Client: The target is an FAD-binding FR-type domain-containing protein, and its sequence is: MSQPAYRLFNVELKRREQLSPALTRFVFGGPEVAEMKTLAADQRIKIFFPDASGQPPSLPGGSEWYQAYRSVEPARRPPMRTYTIRALRAEQEEVDVEFVLHGENGPASAWATHARIGDRLQLAAPNRQYGDDPGGYEWKPPAGVRHILLIADETALPAVAGILEELAGETEPPVVEAFLEVPGEADILDLPAIPAARLHWLPRHQAGIHSRNGERMIEAARQARLPEREVAGGAAQELEDIDIDEEILWELASPESGSFYAWVAGESAAVMAIRRYLVQERGIDKRHLTLMGYWRLGKVFD
The starting design, a 76-residue minibinder, is: MDRDRYARLRLRAPLPGGGYLEVRLFYTKDGPEGRTISWYLSRIFRTRDPKERDRLVDELLEFLFIQFNAPPKVRR
What does the site look like, and how far can the answers be trusted?

Consultant: Every structure and every outcome discussed here is a computer prediction; none comes from a binding experiment. The modelled site is strongly charged. The target's acidic side includes Glu240, Asp241, Glu246, Glu247 and Glu251, while Arg44, Lys46, Arg70, Lys140, Lys286 and Arg287 supply positive charge. Between them lie greasy and aromatic residues: Trp65, Tyr66, Met80, Ile248 and Trp250. The binder's second strand pairs backbone to backbone with target Ile248 and Trp250, and its second helix lies near target Trp65, Tyr66 and Lys46.

Client: The first candidate carries Tyr6→Trp/Arg8→Asn, both on the binder's first strand. In the reference, Tyr6 packs against target Glu251 and Lys286. Arg8 forms a salt bridge with target Glu247 and hydrogen-bonds to the backbone of Asp241. What happens?

Consultant: Predicted affinity falls, so the starting design remains the reference. The binder shifts in its modelled pose, and neither Trp6 nor Asn8 keeps a steady contact. A likely factor is charge: neutral Asn cannot replace Arg8's salt bridge to an acidic residue. The pair doesn't show how much Trp6 contributes.

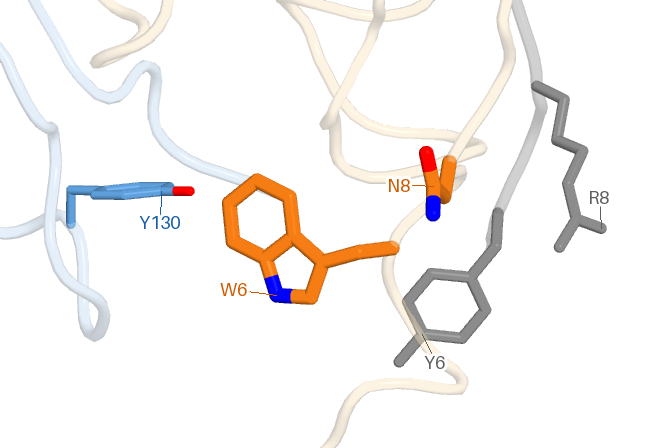
Tyr6→Trp and Arg8→Asn near target Tyr130, with the old binder laid onto the new pose; old side chains are gray, new ones orange and target residues blue. Only one of the repeated predictions is pictured each time, with dashes for its possible hydrogen bonds; the text follows the consensus of the predictions, so the two can differ.

Client: Next is Gln67→Asn/Pro71→Glu. Gln67, on the second helix, uses its side chain to hydrogen-bond to the backbones of target Pro134 and Gly136, and its own backbone bonds to Arg44. Pro71, in the loop that follows, packs on target Met80 and Phe301. Does shortening one and charging the other help?

Consultant: It does in silico: this candidate outperforms the reference and replaces it, so Asn67 and Glu71 carry forward. Asn67 keeps the side-chain bond to Gly136's backbone but loses the one to Pro134, while its own backbone now reaches both Arg44 and Trp250. Glu71 still touches Met80 but not Phe301. These mixed changes don't clearly explain the gain, and the two substitutions share the credit.

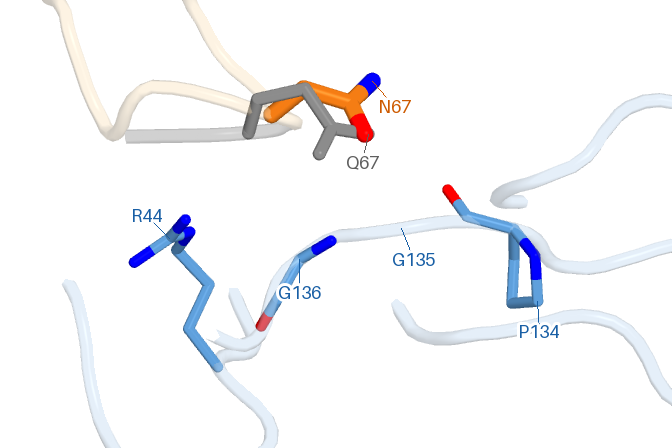
Gln67→Asn beside target Arg44, Pro134, Gly135 and Gly136.

Client: On that reference, consider Arg5→Asn/Phe26→Asn. Arg5 sits in the loop before the first strand, where its side chain hydrogen-bonds to the backbone of target Leu252 and packs on Ser254. Phe26, on the second strand, packs on target Glu240, Ile242 and Leu249, while its backbone pairs with Ile248 and Trp250.

Consultant: The candidate underperforms by a wide margin, and the reference stands. Asn5 makes no steady contact. Asn26 keeps the backbone pairing and the touch on Ile242, and gains a hydrogen bond to Glu251, but loses Glu240 and Leu249. Probably a small polar side chain is a poor substitute for a greasy one beside Ile242 and Leu249, though the loss of Arg5 may matter as much.

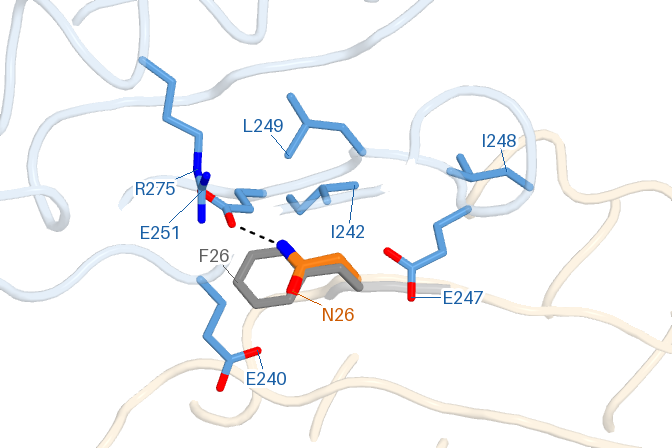
Phe26→Asn among target Glu240, Ile242, Glu247, Ile248, Leu249, Glu251 and Arg275.

Client: What about Tyr6→Asp/Glu71→Trp? Tyr6 still packs on target Glu251 and Lys286, and Glu71 rests on Met80.

Consultant: Predicted affinity falls, and the reference is unchanged. Asp6 gains salt bridges with target Arg275 and Lys286, yet it also sits close to Glu251, whose like charge may offset them. Trp71 still packs on Met80, with no added contact to show for its size. The result can't be assigned to either substitution alone.

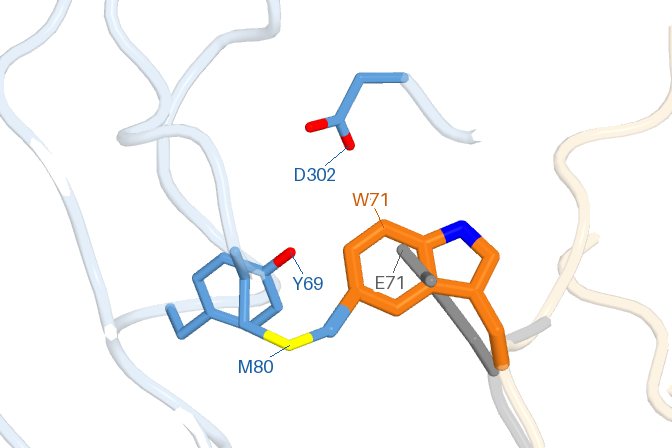
Glu71→Trp near target Tyr69, Met80 and Asp302.

Client: Now two swaps that preserve charge: Glu62→Asp/Arg75→Lys. Glu62, on the second helix, packs on target Tyr66. Arg75, on the third strand, forms a salt bridge with Glu246.

Consultant: Even so, the candidate ranks below the reference, which is kept. Locally little seems wrong: Asp62 still packs on Tyr66 and adds a salt bridge with Arg70, and Lys75 keeps its bridge to Glu246. Elsewhere, binder Leu21 loses its packing on Arg70, and Thr28 loses its backbone pairing with Trp250. Those losses may contribute, but the contacts at the edited positions don't explain the drop.

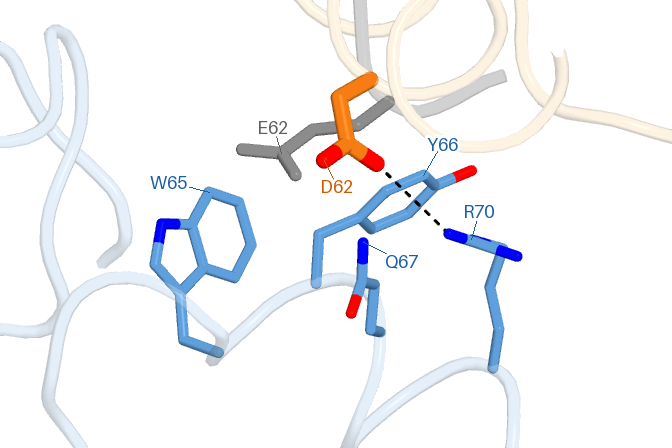
Glu62→Asp beside target Trp65, Tyr66, Gln67 and Arg70.

Client: Glu62→Asp returns, this time as Phe26→Ser/Glu62→Asp. Phe26 packs on target Glu240, Ile242 and Leu249, and Glu62 on Tyr66. Does Ser do better than Asn at position 26?

Consultant: No: predicted affinity drops heavily, and the reference holds. Ser26 behaves much as Asn26 did, keeping the backbone pairing and Ile242 and adding a hydrogen bond to Glu251, while losing Glu240 and Leu249. Asp62 still packs on Tyr66. The likely reason is again lost greasy surface at 26, although both polar versions were tested alongside another substitution.

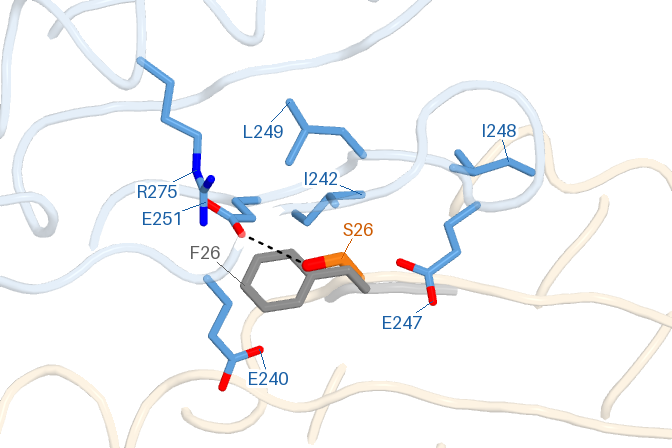
Phe26→Ser among target Glu240, Ile242, Glu247, Ile248, Leu249, Glu251 and Arg275.

Client: Next is Glu59→Lys/Phe65→Asp, both on the second helix. Glu59 has no steady contact. Phe65 packs on target Lys46, Trp65, Tyr66 and Met80, and its backbone bonds to Lys46. Isn't giving up that aromatic ring a risk?

Consultant: The model favors the trade. The candidate outperforms the reference and takes its place, with Lys59 and Asp65 carried forward. Asp65 forms a salt bridge with target Lys46 and a hydrogen bond to Tyr66, and keeps its backbone bond. Lys59 pairs with Glu64 and hydrogen-bonds to the backbone of Ser63. Opposite charges at both positions plausibly help, but the pair doesn't separate their shares.

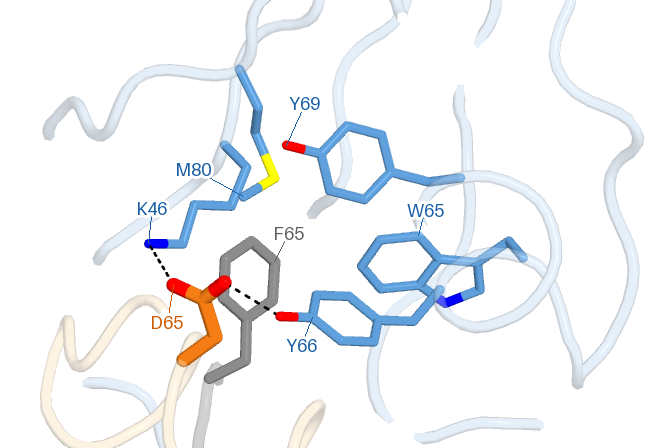
Phe65→Asp near target Lys46, Trp65, Tyr66, Tyr69 and Met80.

Client: With that as the reference, take Arg5→Ser/Tyr27→Trp. Arg5 bonds to the backbone of target Leu252 and packs on Ser254 and Arg287. Tyr27, on the second strand, only grazes Trp250.

Consultant: This candidate falls far short in silico, leaving the reference in place. Ser5 makes no steady contact, and Trp27 grazes Trp250 just as Tyr27 did. Neighboring Thr28 also loses its backbone pairing with Trp250. Ser is probably too short and uncharged to stand in for Arg5, but Trp27 can't be cleared of blame.

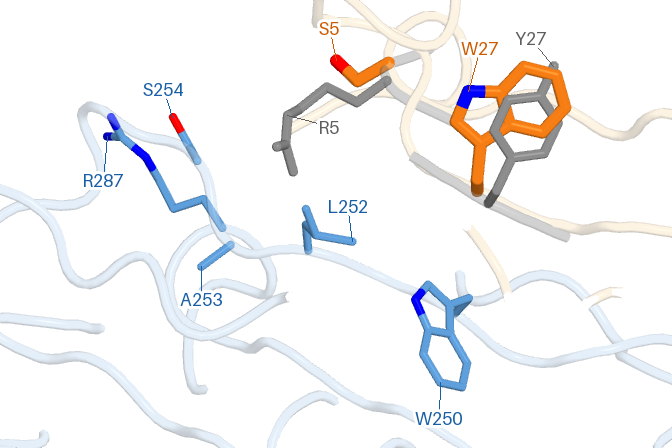
Arg5→Ser and Tyr27→Trp near target Trp250, Leu252, Ala253, Ser254 and Arg287.

Client: And Tyr6→Asn/Arg8→Leu? Tyr6 packs on target Glu251 and Lys286; Arg8 bridges to Glu247 and bonds to the backbone of Asp241.

Consultant: Predicted affinity is essentially level, so the reference is retained and neither substitution carries forward. Asn6 hydrogen-bonds to Glu251 but loses Lys286. Leu8 still packs on Glu247, without the salt bridge. Binder Arg24 picks up a salt bridge with that same Glu247, which may compensate for the charge lost at position 8.

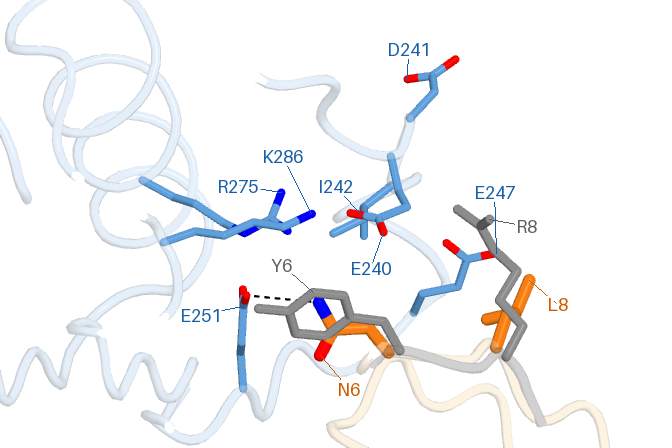
Tyr6→Asn and Arg8→Leu near target Glu240, Asp241, Ile242, Glu247, Glu251, Arg275 and Lys286.

Client: Back on the second helix, there is Asp58→Trp/Ile66→His. Asp58 touches target Gln67 and hydrogen-bonds to it. Ile66 packs on target Tyr6 and Trp65, and its backbone bonds to Arg44.

Consultant: The prediction is much worse, and the reference stays. Trp58 actually gains surface, packing on target Tyr66, Gln67 and Arg70. His66 still touches Tyr6 and Trp65, but the backbone bond to Arg44 is gone. A more polar ring may suit the spot beside those aromatics less well than Ile, though Trp58 could also be at fault.

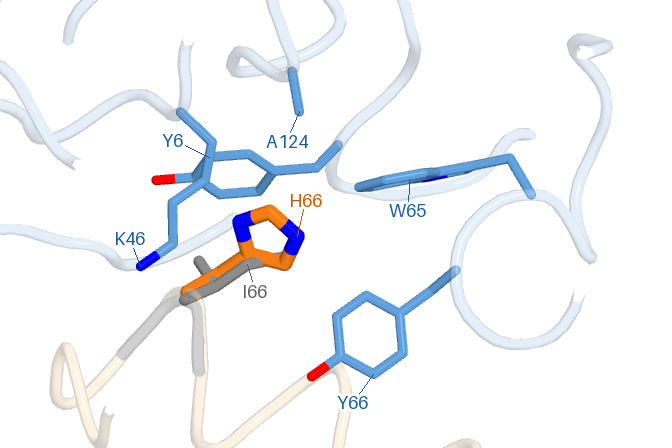
Ile66→His near target Tyr6, Lys46, Trp65, Tyr66 and Ala124.

Client: Arg5 comes up again in Arg5→Glu/Arg8→Tyr. Arg5 touches the Leu252 backbone, Ser254 and Arg287 on the target, and Arg8 has its salt bridge with Glu247 and its bond to the Asp241 backbone. Could Glu5 pair with Arg287 instead?

Consultant: No such pairing appears, and predicted affinity falls sharply; the reference survives. Glu5 merely brushes target Lys286. Tyr8 packs on and hydrogen-bonds to Glu247, but cannot supply a positive charge. Losing two positive side chains next to an acidic patch is a plausible cause, with the shares unresolved.

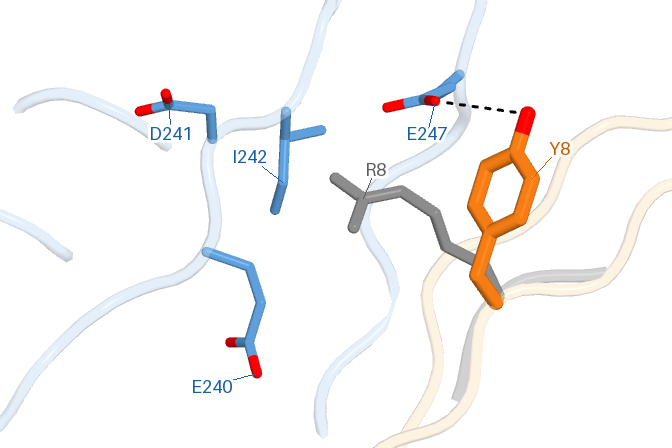
Arg8→Tyr near target Glu240, Asp241, Ile242 and Glu247.

Client: A gentler version is Asp4→Glu/Arg5→Gln. Asp4 has no steady contact, while Arg5 has the same three target contacts as before.

Consultant: The candidate still underperforms, though less severely than the previous one, and the reference is kept. Gln5 makes no steady contact, and neither does Glu4. Since Asp4→Glu preserves charge at a position without contacts, the loss of Arg5's charge and reach is the likelier cause, but not a proven one.

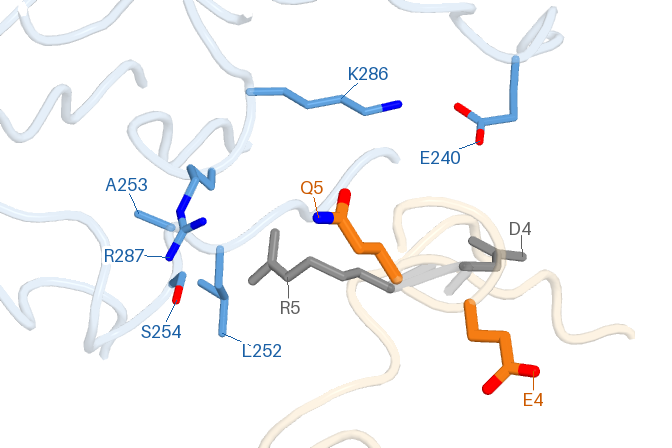
Asp4→Glu and Arg5→Gln near target Glu240, Leu252, Ala253, Ser254, Lys286 and Arg287.

Client: Then Glu62→Tyr/Asp65→Tyr, which puts two aromatics on the second helix. Glu62 packs on target Trp65 and Tyr66. Asp65 holds its salt bridge with Lys46 and its hydrogen bond to Tyr66.

Consultant: Predicted affinity falls a long way, and the reference stands. Tyr62 keeps its packing and gains a hydrogen bond to the backbone of target Tyr6. Tyr65 packs on Lys46, Tyr66 and Met80 but loses the salt bridge, and binder Lys59 loses its contacts with Ser63 and Glu64. The missing negative charge opposite Lys46 is a reasonable suspect, despite the extra aromatic surface.

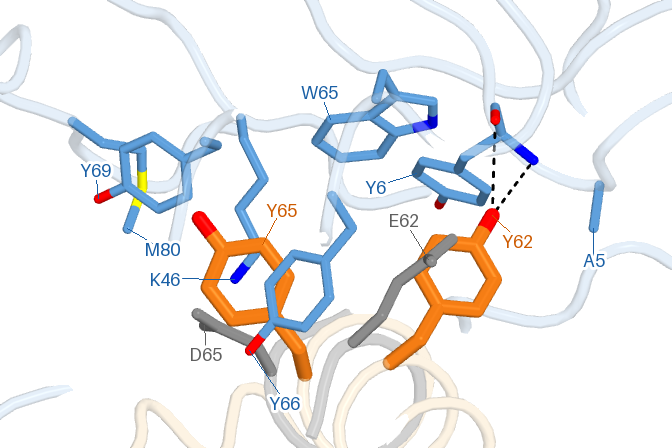
Glu62→Tyr and Asp65→Tyr near target Ala5, Tyr6, Lys46, Trp65, Tyr66, Tyr69 and Met80.

Client: Now Phe26→Val/Asp58→Phe. Phe26 packs on target Glu240, Ile242 and Glu251 and pairs through its backbone with Ile248 and Trp250. Asp58 contacts Gln67.

Consultant: This one outperforms the reference and becomes the new one, carrying Val26 and Phe58 forward. Val26 packs on Ile242 and Leu249 with its backbone pairing intact, and Phe58 packs on Gln67 and Arg70. Val is smaller than Phe but still greasy, which probably suits Ile242 and Leu249. The substitutions came together, so neither earns the gain alone.

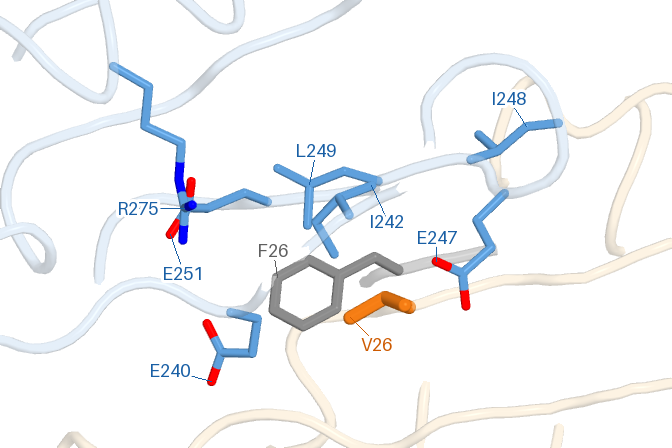
Phe26→Val among target Glu240, Ile242, Glu247, Ile248, Leu249, Glu251 and Arg275.

Client: On this reference, consider Leu21→Asp/Glu33→Lys. Leu21, on the second strand, packs on target Arg70. Glu33, on the first helix, forms a salt bridge with Lys140 and packs on Trp250.

Consultant: Predicted affinity collapses, and the reference is unchanged. The model no longer places the binder reliably, so no new contacts can be read. Lys33 would bring like charge toward Lys140, a plausible problem; the contribution of Asp21 is unclear.

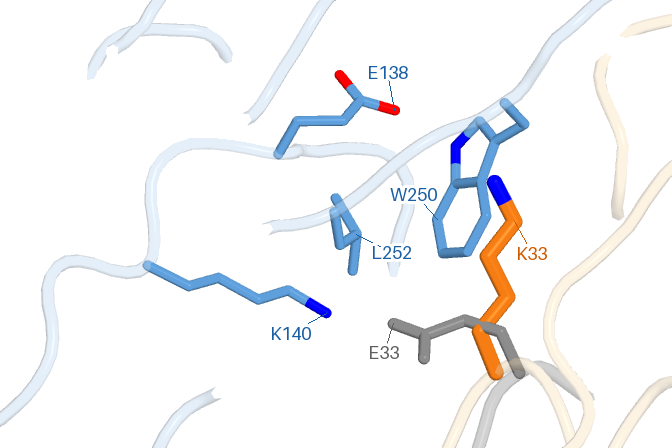
Glu33→Lys near target Glu138, Lys140, Trp250 and Leu252, with the variant laid onto the reference's pose.

Client: So which design ends up best overall?

Consultant: It is the candidate that introduced Val26 and Phe58, which also carries Lys59, Asp65, Asn67 and Glu71. It is predicted to be far better than the starting design, and its sequence is: MDRDRYARLRLRAPLPGGGYLEVRLVYTKDGPEGRTISWYLSRIFRTRDPKERDRLVFKLLEFLDINFNAEPKVRR

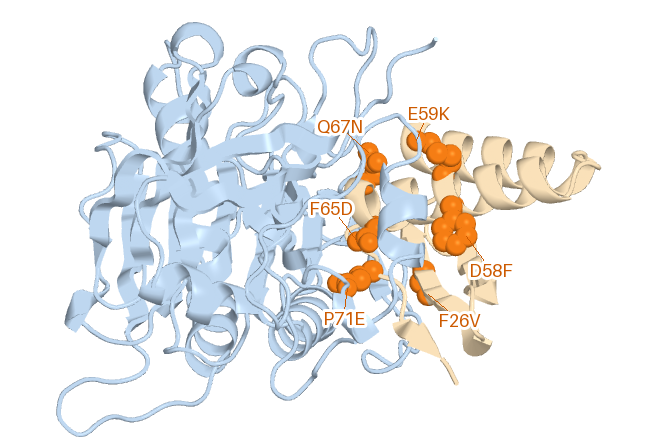
The whole complex, with the target in pale blue, the binder in pale orange and the side chains that differ from the start as orange spheres.

Client: What does this target want from a binder?

Consultant: The predictions favor matching its charges and keeping grease where the strands meet. Position 5 wants Arg: Asn, Ser, Glu and Gln all lose its contacts and rank lower, though each came with another substitution. In the best design, Arg5 bridges to target Glu251 and bonds to the backbone of Leu252.

Position 26 favors a greasy side chain beside Ile242 and Leu249. Phe and Val both serve, whereas Asn and Ser rank far lower even with the backbone pairing intact. At position 65, Asp opposite Lys46 looks better than Phe or Tyr, and Glu33 opposite Lys140 seems worth keeping.

Elsewhere on the second helix, Phe58, Lys59 and Asn67 belong to successful pairs, so their individual value is unsettled. Ile66 and Glu62 are best left alone, since every pair that changes them ranks lower. Positions 6 and 8 look more forgiving: Asn6 with Leu8 holds level, but Trp6 with Asn8 does not.

What to avoid, then, is polar residues at 26, loss of Arg5, like charge facing Lys140, and the assumption that more aromatic surface always helps. Most of these lessons rest on paired substitutions, so single changes would be the cleanest next test, and only an experiment can show whether the design binds.